The target is the endonuclease YncB (thermonuclease family) from the Rhizobium/Agrobacterium group.

Target sequence: MDGQKIRIADIDTPEVGEPKCSSELALGNRATDRMLELINEGPFEIKAWPGRDADRYGRKLRVLIRDGPSLGDILVSEGLARTWSGRREPWC

Starting nanobody sequence: EVQLVESGGGLVQAGGSLRLSCAASGSISGIQSIGWYRQAPGKQRVVVASIYRSRDITYSNSVKGRFTISRDNAKNTVYLQMNSLKPEDTAVYYCWLMRSRIEFYWGQGTQVTVSS

Computed backbone of the complex, before any changes:
């Protein structure tokens, strides 16, 4: 039962599957590359998002934590993601 | 939906070797990365090896030179060859996969125990 589908819940990232424009695709690829780099740099914790456990698609809502800040906060500070506001905003 | 099944864990003496396997099935299009992480009791999760976009391979410093990740595309299977095992390698090893929109999947894990 350990196979889990996870969504990083504290941020919104550009779409790479069906982007609305080329700049959204490019930024989404950079965000993906950066998240992988951060995950590979060292240990992290996975914590439940305080809002709820899963979304309507069954994805577990989680936050990746390293030494206090989330990895999502790092992406936001680098312009690769936005803090989740309760709704998805257009990227272009 | 993606399903990941790990196998190959067990008990081995220090200096020994194990080969872990991870079979992937389901909707595997759009894979950005696949690899292995481990978690020892009371410790955080650490990625030990990953393959990015079917090309770029990364190892943690603690396993570099001892572990080798490889992929058999015909079988949709990823392997972790672990040589020169040490007691500090004792952990549950999970296969993991990242897709578009930073979506993660991981399997049930396989226990590796290295006795001194």
């Amino acid at each position: 039962m350990d196979g889990q589908k996870i969504r990083i819940a504290d941020i919104d990232t550009p779409e790479v599957g069906e982007p609305k424009c080329s700049s959204e695709l490019a930024l989404g690829n950079r965000a993906t590359d950066r998240m992988l780099e951060l995950i590979n740099e060292g240990p992290f914790e996975i914590k439940a998002w305080p809002g709820r456990d899963a979304d309507r698609y069954g994805r577990k809502l989680r936050v990746l934590i390293r030494d206090g800040p989330s990895l999502g906060d790092i992406l936001v500070s680098e312009g690769l993601a936005r803090t989740w506001s309760g709704r998805r905003e257009p990227w272009c | 939906e993606v399903q990941l099944v790990e196998s190959g864990g067990g008990l081995v003496q220090a200096g020994g070797s194990l080969r872990l396997s991870c079979a992937a099935s389901g909707s595997i299009s759009g894979i950005q990365s696949i690899g292995w992480y481990r978690q020892a009791p009371g410790k955080q999760r650490v990625v030990v090896a990953s393959i990015y976009r079917s090309r770029d391979i990364t190892y943690s410093n603690s396993v570099k030179g001892r572990f080798t990740i490889s992929r058999d595309n015909a079988k949709n299977t990823v392997y972790l060859q672990m040589n020169s095992l040490k007691p500090e390698d004792t952990a549950v090893y999970y296969c993991w996969l990242m897709r578009s929109r930073i979506e993660f999947y991981w399997g049930q894990g396989t226990q590796v125990t290295v006795s001194s």

All structures and outcomes here are computed predictions, untested by experiment.

## Variant 1: position 33

It would seem that S to A at position 33, in the binder's CDR1, raises predicted affinity. Both side chains rest against target L36, so removing the hydroxyl plausibly suits this nonpolar neighbor. Binder S100 also gains hydrogen bonds to target E15 and the V16 backbone. The mutation is kept.

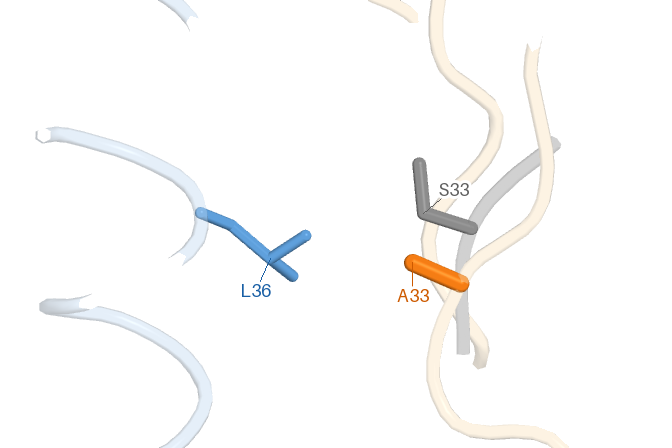
S to A at position 33 beside target L36, with the old side chain gray, the new one orange and target residues blue. Throughout, dashed lines are the polar contacts of just the one model drawn; the description keeps to bonds found in a majority of the models.

## Variant 2: position 52

Modelled with the target, the variant with Y to V at position 52, in CDR2, seems to bind no differently from the best design so far. Valine loses tyrosine's hydrogen bond to target N40 but still touches L36, suggesting that the bond is dispensable. Tyrosine stays.

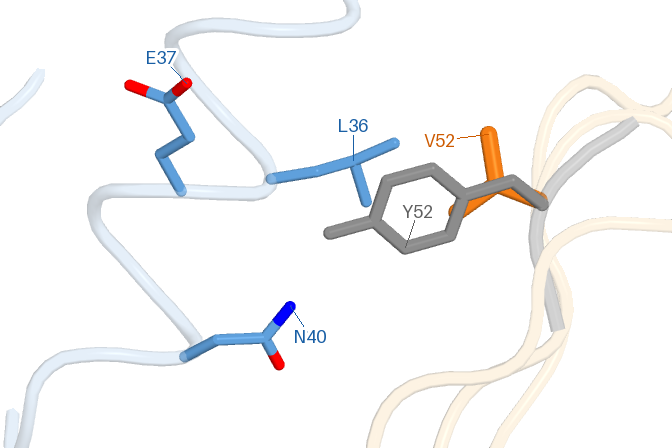
Y to V at position 52, with target L36, E37 and N40.

## Variant 3: position 104

The predicted effect of F to S at position 104, in CDR3, is strongly unfavorable for binding. Phenylalanine lies against target I8, M35, I39 and L64 while its backbone pairs with that of I6. The serine variant cannot be placed reliably on the target, so lost hydrophobic packing is only a likely explanation. It is discarded.

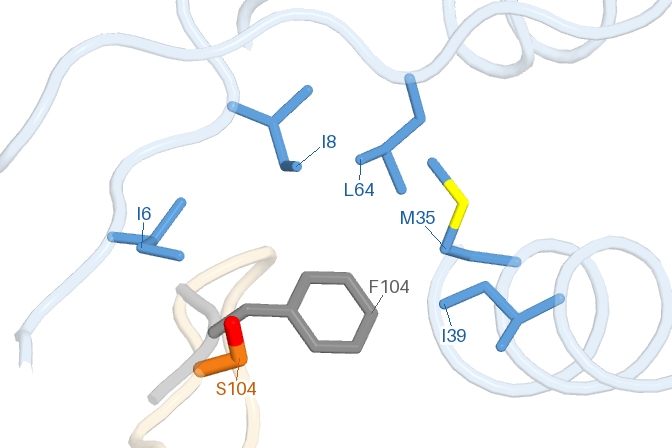
F to S at position 104, with target I6, I8, M35, I39 and L64.

## Variant 4: positions 52 and 98

The variant with Y to F at position 52 and M to W at position 98 is predicted to bind worse. Binder F52 only grazes target N40, giving up the hydrogen bond and the contact with L36. In CDR3, tryptophan keeps methionine's contact with target L36 and trades T32 for I8, M35 and I39. Wider contact need not mean a better fit, but neither mutation can be blamed alone. Both are dropped.

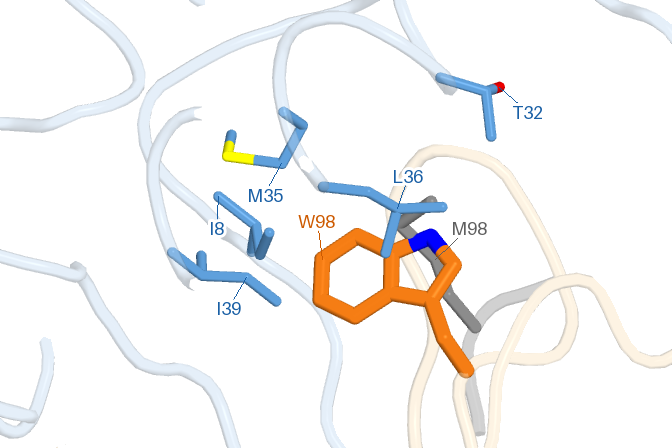
M to W at position 98, with target I8, T32, M35, L36 and I39.

## Variant 5: position 100

Against the target, the variant with S to G at position 100 is predicted to perform on par with the best design so far. This CDR3 position loses hydrogen bonds to target E15 and the backbones of V16 and G17. Binder R101 gains a salt bridge to target E15, which may compensate. Serine stays.

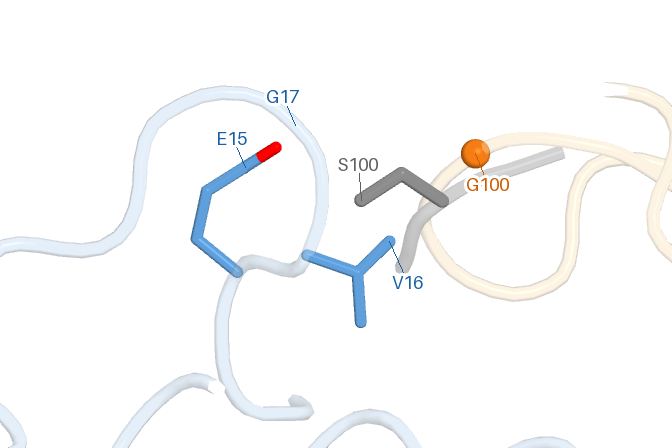
S to G at position 100, with target E15, V16 and G17.

## Variant 6: position 104

It would seem that F to L at position 104 leaves predicted affinity where it was. Leucine keeps the backbone bond to target I6 and packs against I6 and I8, though it misses M35, I39 and L64. A smaller hydrophobic side chain apparently suffices. Phenylalanine is retained.

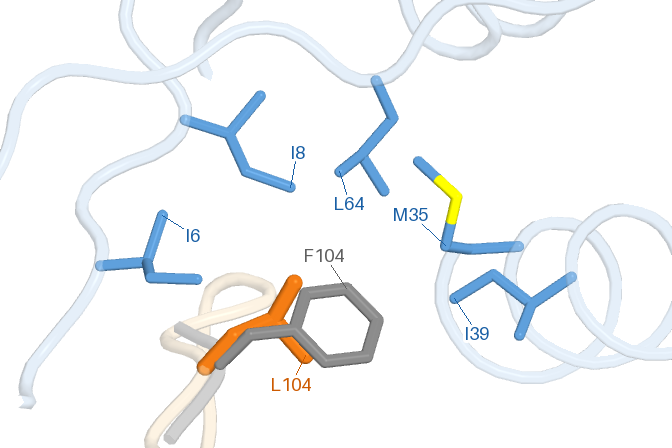
F to L at position 104, with target I6, I8, M35, I39 and L64.

## Variant 7: position 102

Modelled in the complex, the variant with I to Y at position 102, in CDR3, is seemingly a stronger binder. Isoleucine touches target T13 and M35, while tyrosine also reaches I8, I11, T32 and L75. It hydrogen-bonds to the backbones of target A31 and T32, and its own backbone pairs with that of I8.

The gain plausibly comes from a ring that fills nonpolar space while carrying a hydroxyl to polar backbone atoms. This becomes the best design so far.

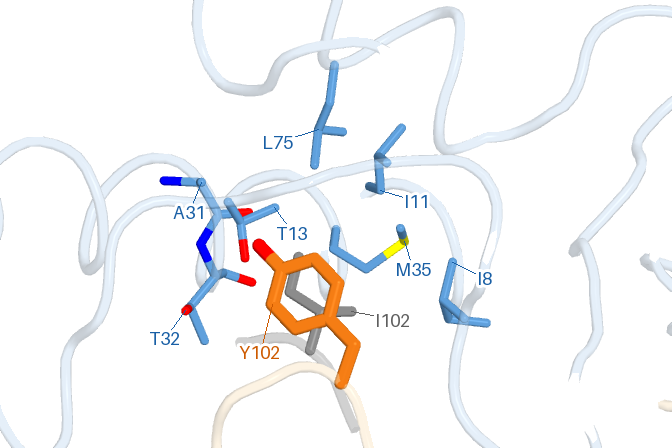
I to Y at position 102, with target I8, I11, T13, A31, T32, M35 and L75.

## Variant 8: position 103

The computed effect of E to D at position 103, in CDR3, is unfavorable for binding. Glutamate lies against target R7 and forms a salt bridge with R59, whereas aspartate bridges to both. The shorter side chain loses the packing against R7, and binder W106 loses contact with target G3. These losses may outweigh the added charge pair. Glutamate stays.

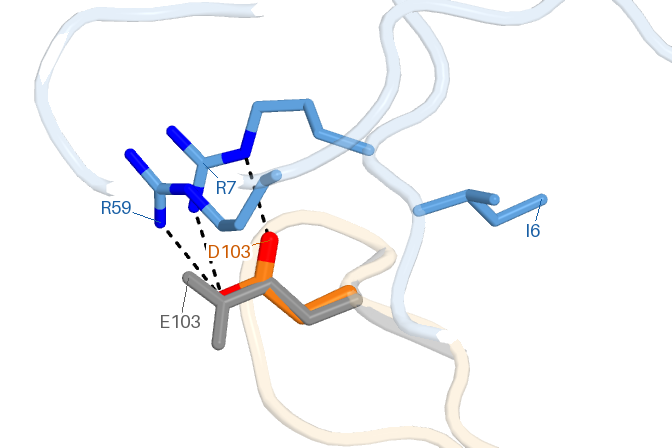
E to D at position 103, with target I6, R7 and R59.

## Variant 9: position 98

The variant with M to F at position 98 is expected to bind about as well as the best design so far. The ring adds target M35 and I39 to methionine's contact with L36. However, binder Y102 loses packing against target I11 and T32, perhaps offsetting the gain. The variant is set aside.

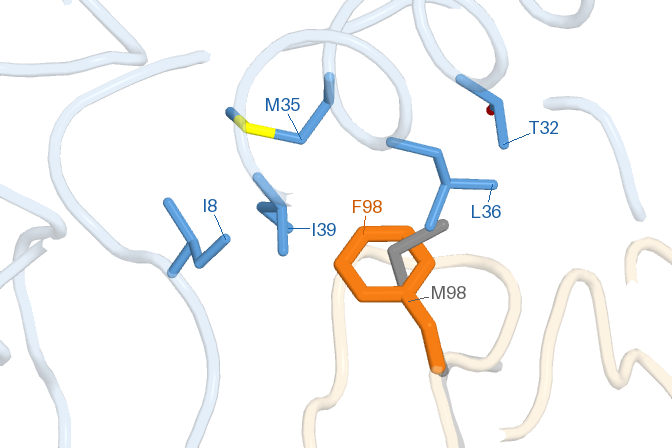
M to F at position 98, with target I8, T32, M35, L36 and I39.

## Variant 10: position 104

The variant with F to Y at position 104 performs far worse in the predictions than the best design so far. Phenylalanine sits among target I6, I8 and I39, where an added hydroxyl might be buried without a partner. No dependable model of the new complex emerges to check this. The mutation is dropped.

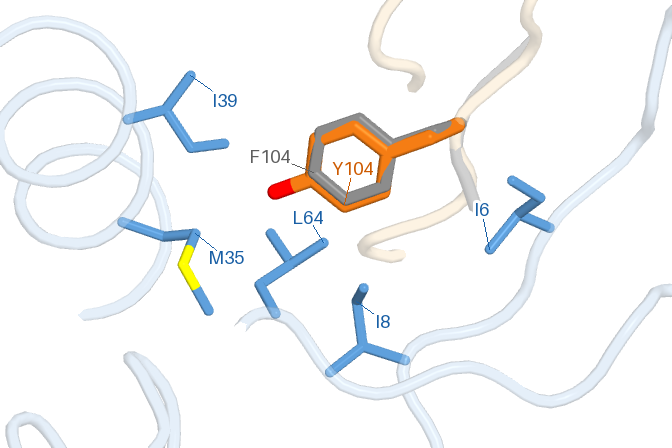
F to Y at position 104, with target I6, I8, M35, I39 and L64.

## Variant 11: positions 52 and 58

It would seem that Y to W at position 52 with T to V at position 58 raises predicted affinity. Both CDR2 positions give up hydrogen bonds to target N40. Tryptophan spreads along the target helix over D33, L36 and E37, while valine rests against N40. Broader packing may be worth more here than hydrogen bonds that compete with water, although the mutations' contributions cannot be separated. Both are kept.

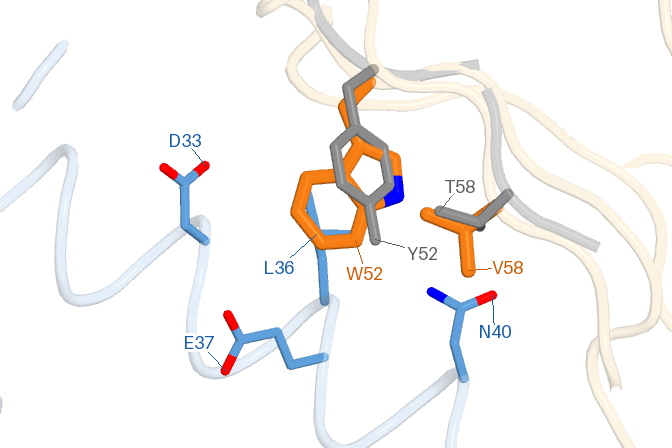
Y to W at position 52 and T to V at position 58, with target D33, L36, E37 and N40.

## Variant 12: positions 98 and 100

Modelled with the target, the variant with M to F at position 98 and S to E at position 100 appears to bind more strongly. Phenylalanine again extends contact from target L36 to M35 and I39. Glutamate packs against target V16, which serine only brushes. Since phenylalanine alone is neutral in an earlier design, the gain may depend on glutamate or on the combination. Both are carried forward.

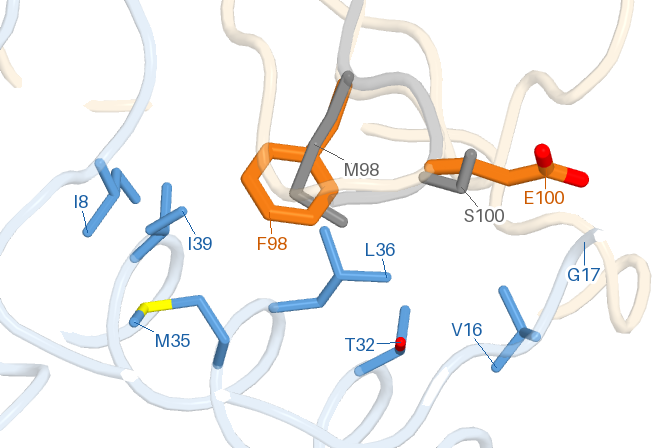
M to F at position 98 and S to E at position 100, with target residues including V16, M35, L36 and I39.

## Variant 13: positions 31 and 104

The predicted effect of I to V at position 31 with F to L at position 104 is neutral for binding. Position 31, in CDR1, makes no lasting target contact with either side chain. Leucine loses target F44 and I46 but keeps the packing and backbone bond with I6, which may be enough. Neither mutation is adopted.

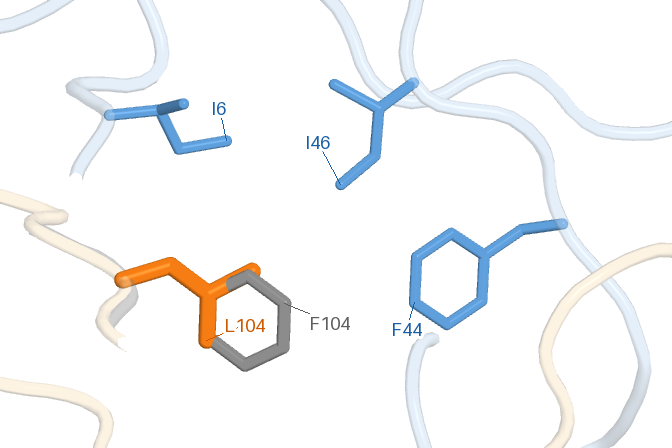
F to L at position 104, with target I6, F44 and I46.

## Variant 14: position 98

The variant with F to H at position 98 is predicted to bind far worse. Histidine keeps target L36 but loses M35 and I39, and binder Y102 loses target L75. A smaller, more polar ring probably suits this hydrophobic helix face poorly. Phenylalanine stays.

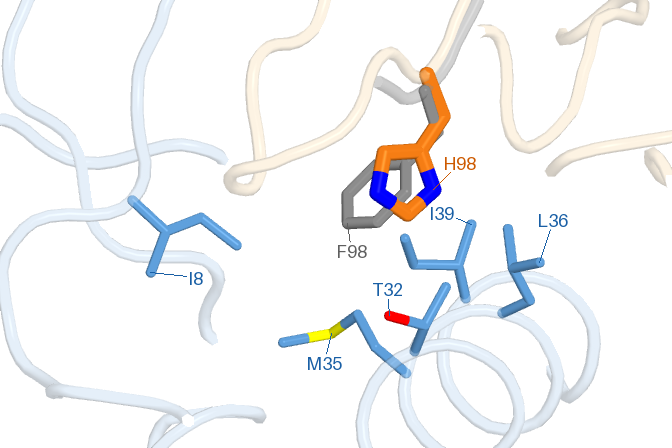
F to H at position 98, with target I8, T32, M35, L36 and I39.

## Variant 15: position 32

The variant with Q to R at position 32, in CDR1, is computed to perform on par with the best design so far. Arginine keeps the contact with target T32 and adds a hydrogen bond to N29 and a salt bridge with D33. The contacts alone do not explain the lack of gain, though stripping water from charges is generally costly. Glutamine stays.

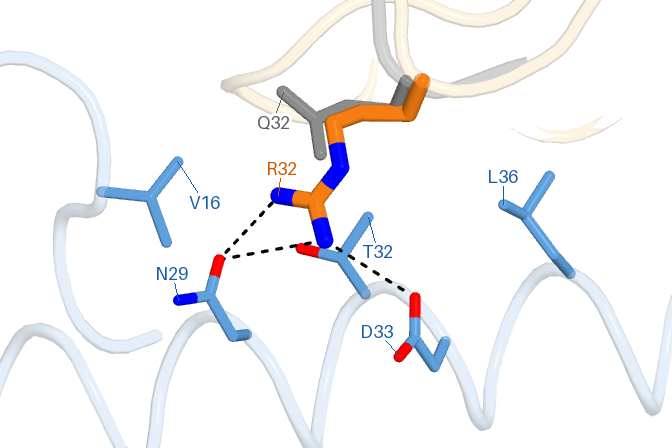
Q to R at position 32, with target V16, N29, T32, D33 and L36.

## Variant 16: position 104

It would seem that F to L at position 104, on its own, leaves predicted affinity unchanged. Leucine again holds target I6 while giving up F44 and I46, suggesting that nonpolar character matters more here than a ring. Phenylalanine is retained.

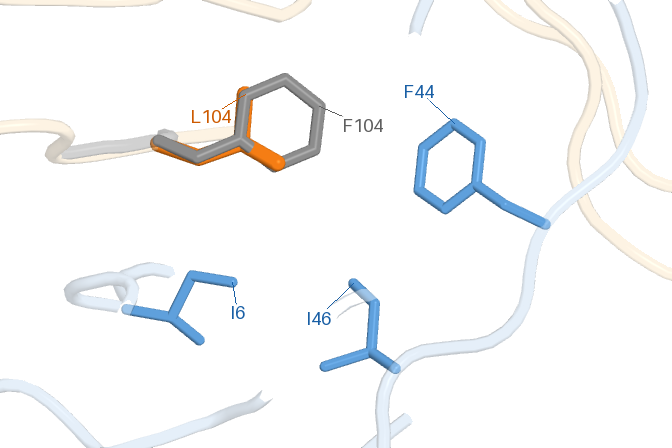
F to L at position 104, with target I6, F44 and I46.

## The resulting design

Variant 12 is the best overall and is predicted to bind far better than the starting nanobody. Its new residues are A33, W52, V58, F98, E100 and Y102.

Final sequence: EVQLVESGGGLVQAGGSLRLSCAASGSISGIQAIGWYRQAPGKQRVVVASIWRSRDIVYSNSVKGRFTISRDNAKNTVYLQMNSLKPEDTAVYYCWLFRERYEFYWGQGTQVTVSS

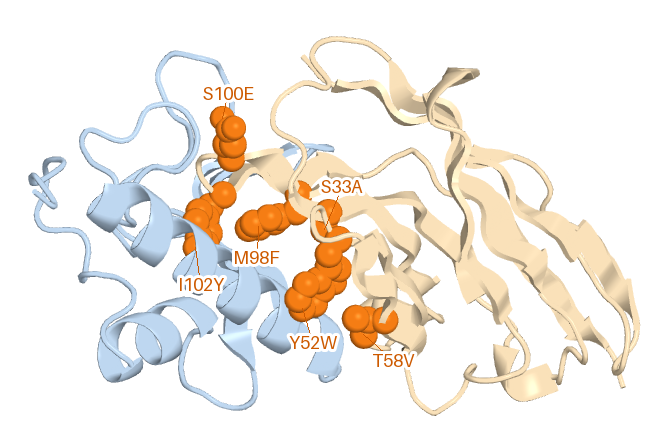
The whole final complex, with the target pale blue, the binder pale orange and side chains that differ from the start as orange spheres.

## What the predictions favor

The predictions favor a binder that pairs with the target's backbone and covers the neighboring hydrophobic surface. Binder Y102, F104 and W106 make backbone hydrogen bonds with target I8, I6 and Q4, respectively, and binder R45 does so with target F44.

In CDR3, they favor tyrosine at 102 for both packing and hydrogen bonding, phenylalanine or leucine at 104, and glutamate at 103 facing target R59. Against the target helix around L36, they favor a small nonpolar residue at binder position 33, tryptophan at 52 together with valine at 58, and a hydrophobic residue at 98, best seen as phenylalanine combined with glutamate at 100.

They argue against serine or tyrosine at 104, histidine at 98, aspartate at 103, and phenylalanine at 52 combined with tryptophan at 98. An extra salt bridge does not ensure a gain, and the largest predicted losses come from placing polar groups at positions that face the target's hydrophobic residues.